# Fitting a nanobody to shikimate kinase

This site on bacterial shikimate kinase mixes arginines and a lysine with acidic groups, exposed backbone and nonpolar patches. A binder has to satisfy the polar groups it covers while still finding carbon surfaces to rest against. All structures and outcomes here are computed by a structural model, so the effects are plausible but untested predictions.

Target sequence: MTIFLCGFMGCGKTTVGEILAKQLGLPLIDTDAYIVEQEGRSIPEIFAQEGEPYFRKVEAQAIRTLCTKNAVIACGGGAMLNPDSAAYARENGAVVLLNESFDTCYARIQGDTNRPIVQRSTKEELHQLFDQRAGIYRAHASHVVDGGVSPEQMAERVAAAVQ

Starting nanobody: QVQLQESGGGLVQPGGSLRLSCAASGFTDSIDLMGWFRQAPGKEREFVAASTRSTGRTNYADSVKGRFTISTDNAKNTVYLQMNSLNSGDTAVYYCAAALKRKYPDDYGNDYDYWGQGTQVTVSS

Residues are numbered sequentially along each chain, not by an antibody scheme. All substitutions are in the nanobody, and each mutant is built from and compared with the running best.

## The later part of CDR3

N110->D is expected to help, and becomes the running best. The asparagine lies against target R115, whereas the aspartate meets target P116 and I117 and hydrogen-bonds to the I117 backbone. A carboxylate is a good acceptor for a backbone NH, which may explain the gain. Binder D106 also forms a salt bridge with target R56.

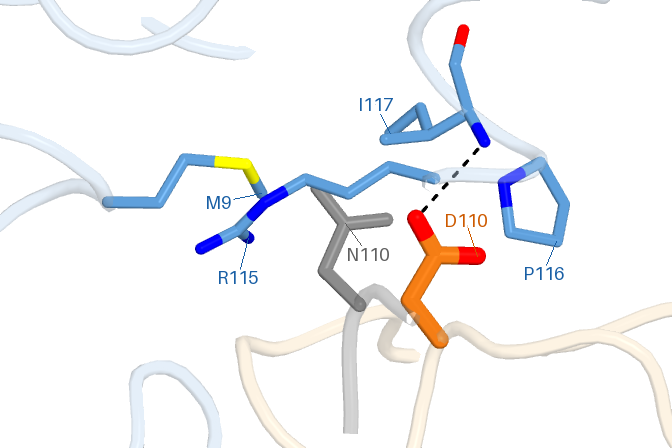
N110->D beside target R115, P116 and I117, with the old side chain gray, the new one orange and target residues blue. Throughout, dashed lines are the polar contacts of just the one model drawn; only those that persist from model to model count as bonds in the text.

D113->S leaves the predicted chance of binding about the same, and is not kept. The aspartate only grazes target P44, F47 and A48. Serine rests against P44 and hydrogen-bonds to its backbone, to no evident advantage.

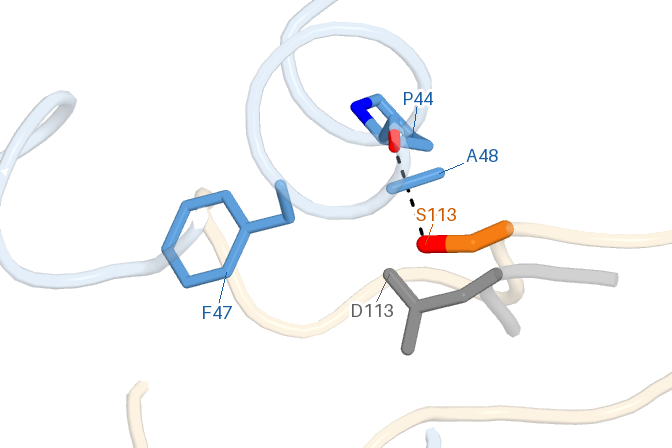
D113->S beside target P44, F47 and A48.

## The middle of CDR3

K103->R/Y104->W makes little difference, by the model, and is set aside. Both positions hydrogen-bond to target E52 through their backbones before and after, a contact that needs no particular side chain. Tryptophan lies against target R56, L81 and R133, but the backbone bond to R56 is gone.

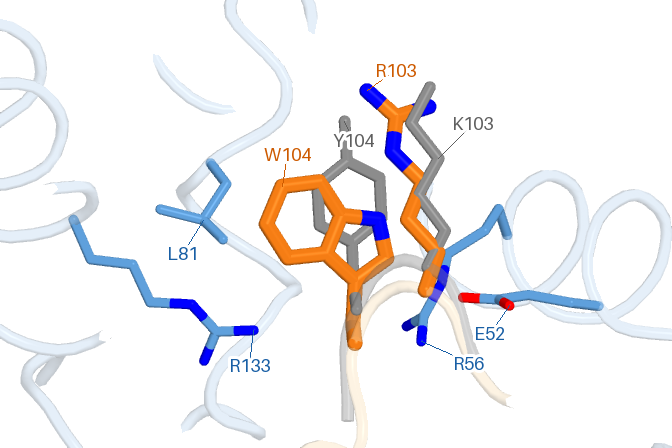
K103->R/Y104->W with target E52, R56, L81 and R133.

## The rim at target P44 and A48

D113->F is expected to hurt badly. Where aspartate made glancing contact, phenylalanine leaves the model unable to place the nanobody reliably. The ring may be too large for this rim.

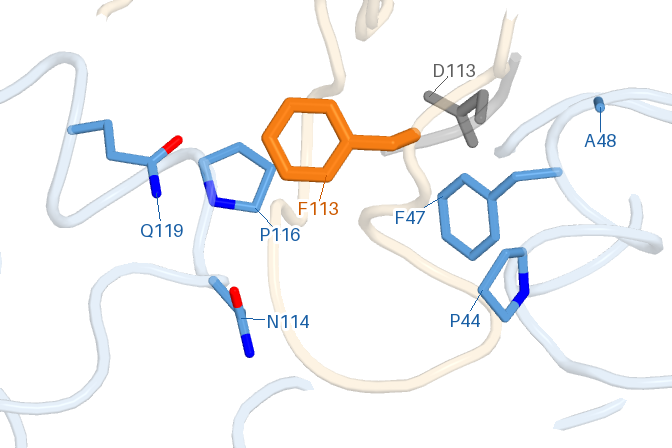
D113->F laid onto the earlier pose, near target P44, F47 and A48.

With D113->R, the nanobody is also far less likely to bind, by the model, and again has no dependable pose. Since serine is tolerated, losing the negative charge is an unlikely cause. Bulk is what arginine and phenylalanine share. Neither is retained.

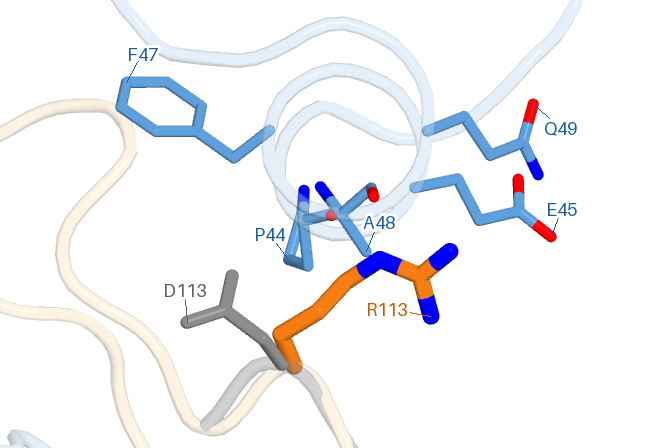
D113->R laid onto the earlier pose, near target P44, E45, F47 and A48.

## The flanks of target P116

L33->I, in CDR1, is predicted to be neutral and is not adopted. Isoleucine covers target P116 and R120 as leucine does, suggesting that either branching pattern fits at this size.

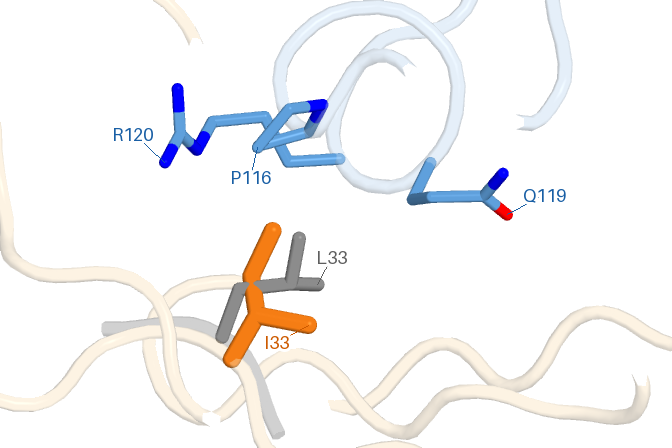
L33->I beside target P116, Q119 and R120.

L33->V/D107->M is expected to hurt and is dropped. The shorter valine keeps target R120 but loses P116, and the salt bridge from binder D32 to R120 disappears. In CDR3, D107 only brushes target M9 and R115, while methionine contacts both, along with I109 and D112. The added contact does not yield a better design, though neither substitution can be blamed alone.

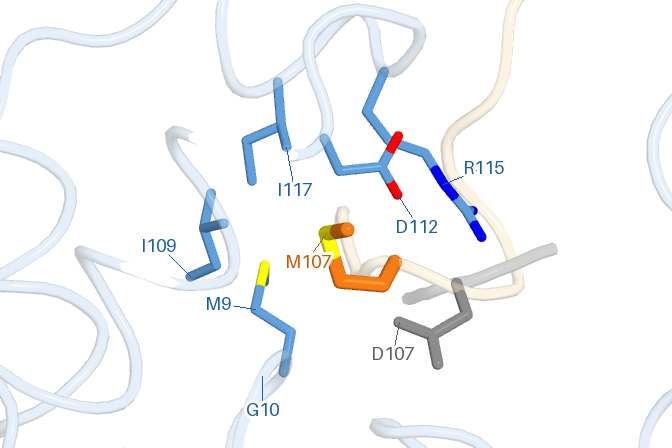
D107->M, from the double mutant, among target M9, I109, D112 and R115.

## Around the base of CDR3

The model is indifferent to Y114->L, so tyrosine stays. Leucine preserves the contact with target A48 but cannot make the tyrosine's hydrogen bond to its backbone. That bond appears dispensable.

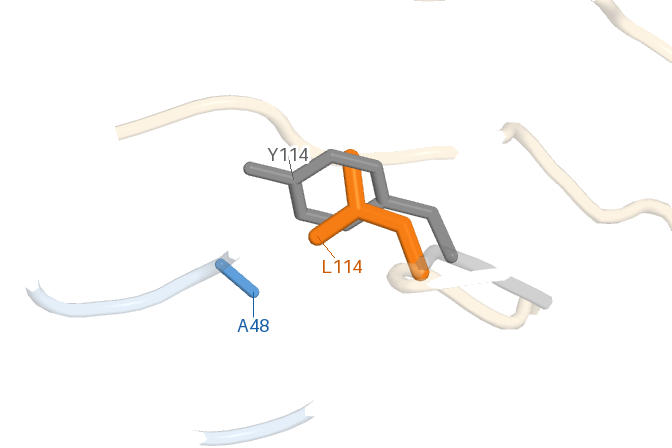
Y114->L beside target A48.

L33->W/D110->N is much less likely to bind, by the model, and is discarded. No credible pose emerges to replace the contacts of L33 with target P116 and R120, or of D110 with P116 and I117. This mutant is simply the starting nanobody with W33, and the start does find a pose. That points to crowding by tryptophan, on top of surrendering the earlier gain at 110.

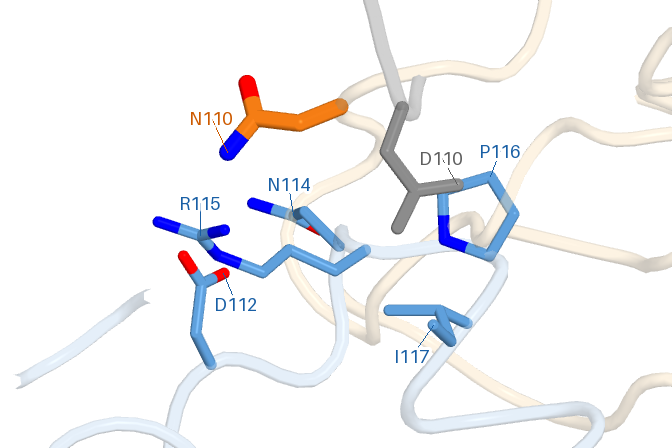
D110->N, from the double mutant, laid onto the earlier pose near target R115, P116 and I117.

## The cleft beside target R56, and the R120 face

Y104->D has no clear predicted effect and is left behind. Tyrosine's backbone bonds to target E52 and R56 give way to a salt bridge with R133 and a hydrogen bond to the G78 backbone. Binder R102 meanwhile leaves target F47 and approaches the like charge of R120, so gains and losses may cancel.

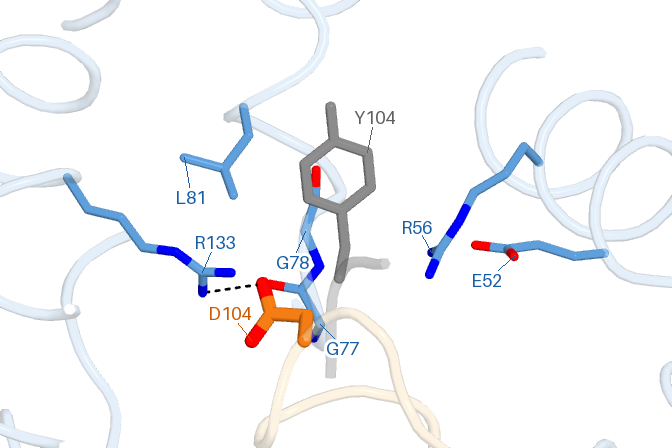
Y104->D with target E52, R56, G77, G78 and R133.

T52->V/D106->V is expected to help, and takes over as the running best. In CDR2, valine rests against target R120 just as threonine does. In CDR3, D106 pairs with target R56 but also sits near the negative E59. Valine instead meets target I43 and F47, and its backbone bonds to R115. Trading a conflicted charge for nonpolar contact is a reasonable explanation, although the two substitutions are never tested apart.

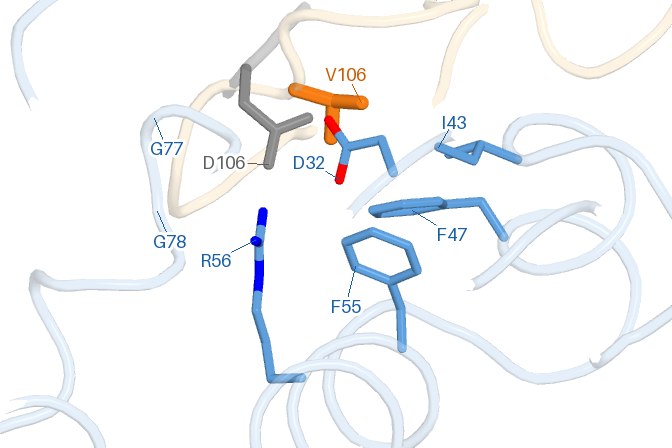
D106->V, from the double mutant, with target I43, F47, F55 and R56.

A99->W makes binding more likely still, by the model, and is carried forward. Alanine, at the start of CDR3, scarcely reaches target R120, whereas tryptophan spreads across P116, I117 and R120. The broad indole probably fills vacant space, and it suits both aliphatic surfaces and the flat face of an arginine.

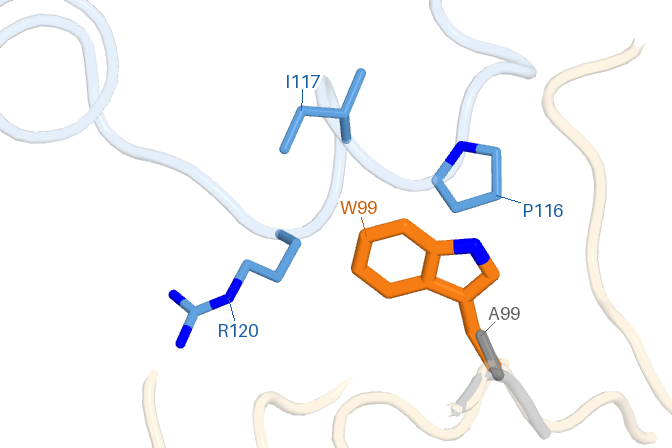
A99->W against target P116, I117 and R120.

## The patch at target I117 and L129

P105->D is expected to hurt severely and is rejected. Proline nestles against target I117 and L129. Aspartate forms salt bridges with target K13 and R115, but in a shifted pose that costs the contacts of binder R102 with target F47, Y108 with A33, and D110 with P116. Proline probably supplies both nonpolar contact and loop rigidity, which the new ion pairs do not replace.

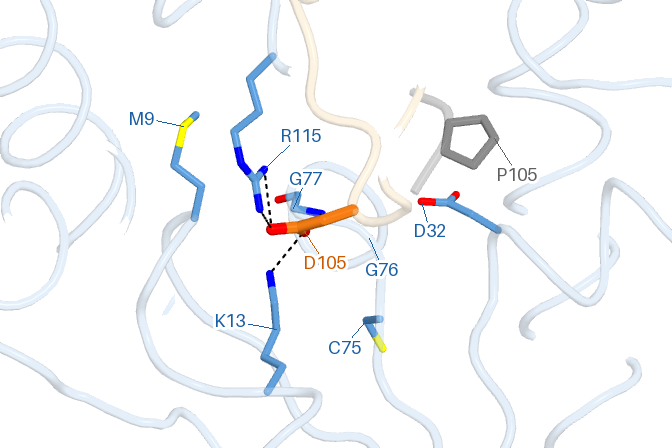
P105->D near target K13, D32, G77 and R115, with the old binder laid onto the new pose.

## The edge at target Q119

By the model, Y112->N is far less likely to bind. Tyrosine lies against target P116 and Q119 and hydrogen-bonds to Q119, while the asparagine mutant cannot be positioned with confidence. A short amide presumably lacks the reach and surface of the ring.

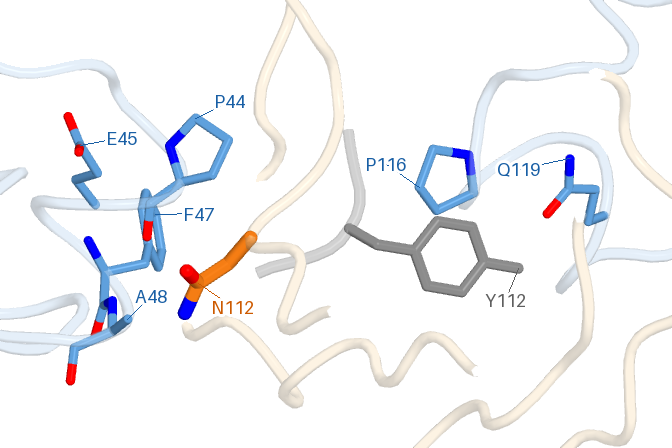
Y112->N laid onto the earlier pose, near target P116 and Q119.

Y112->W is also expected to hurt, though less drastically. Tryptophan keeps target P116 but exchanges Q119 for a hydrogen bond to the N114 backbone, and binder D110 loses its contact with P116. Aromatic character alone seems insufficient, and tyrosine remains.

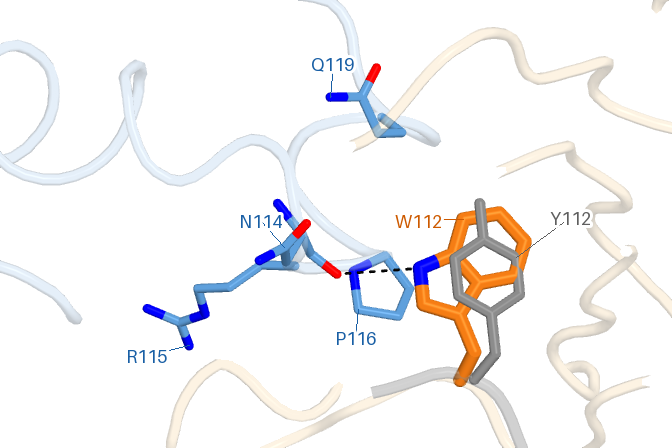
Y112->W beside target N114, P116 and Q119.

## The whole interface

The best design overall carries T52->V/A99->W/D106->V/N110->D. By the model, it is far more likely to bind than the start, and its interface is confidently predicted.

Final nanobody: QVQLQESGGGLVQPGGSLRLSCAASGFTDSIDLMGWFRQAPGKEREFVAASVRSTGRTNYADSVKGRFTISTDNAKNTVYLQMNSLNSGDTAVYYCAAWLKRKYPVDYGDDYDYWGQGTQVTVSS

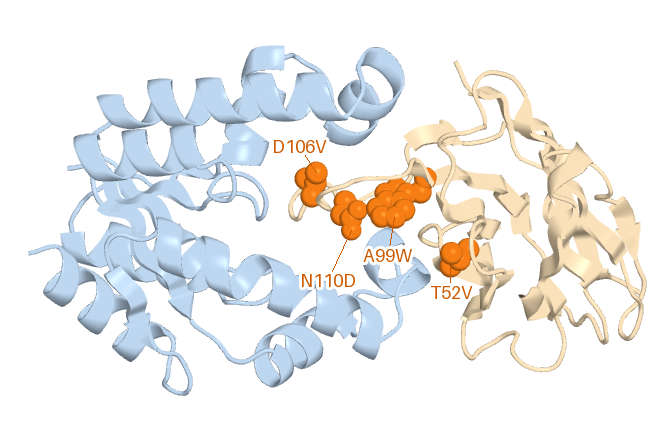
The final complex, with the target pale blue, the nanobody pale orange and side chains that differ from the start as orange spheres.

The predictions favor close coverage of the target's R115 to R120 stretch. That means tryptophan at binder position 99, leucine or isoleucine at 33, tyrosine at 112, and aspartate at 110, which in the final design pairs with target R115. Deeper in the site, they favor proline at 105 against target I117 and L129. They also favor valine at 106 against target I43, F47 and F55, with the caveat that it arrives together with V52.

Around this core, binder D32, R57 and D107 form salt bridges with target R120, E125 and K13, respectively. Positions 103, 104 and 114 accept the alternatives tried. The predictions argue against bulk at 113, tryptophan at 33, either replacement tried at 112, and a charge at 105 that gains salt bridges at the expense of the loop's fit.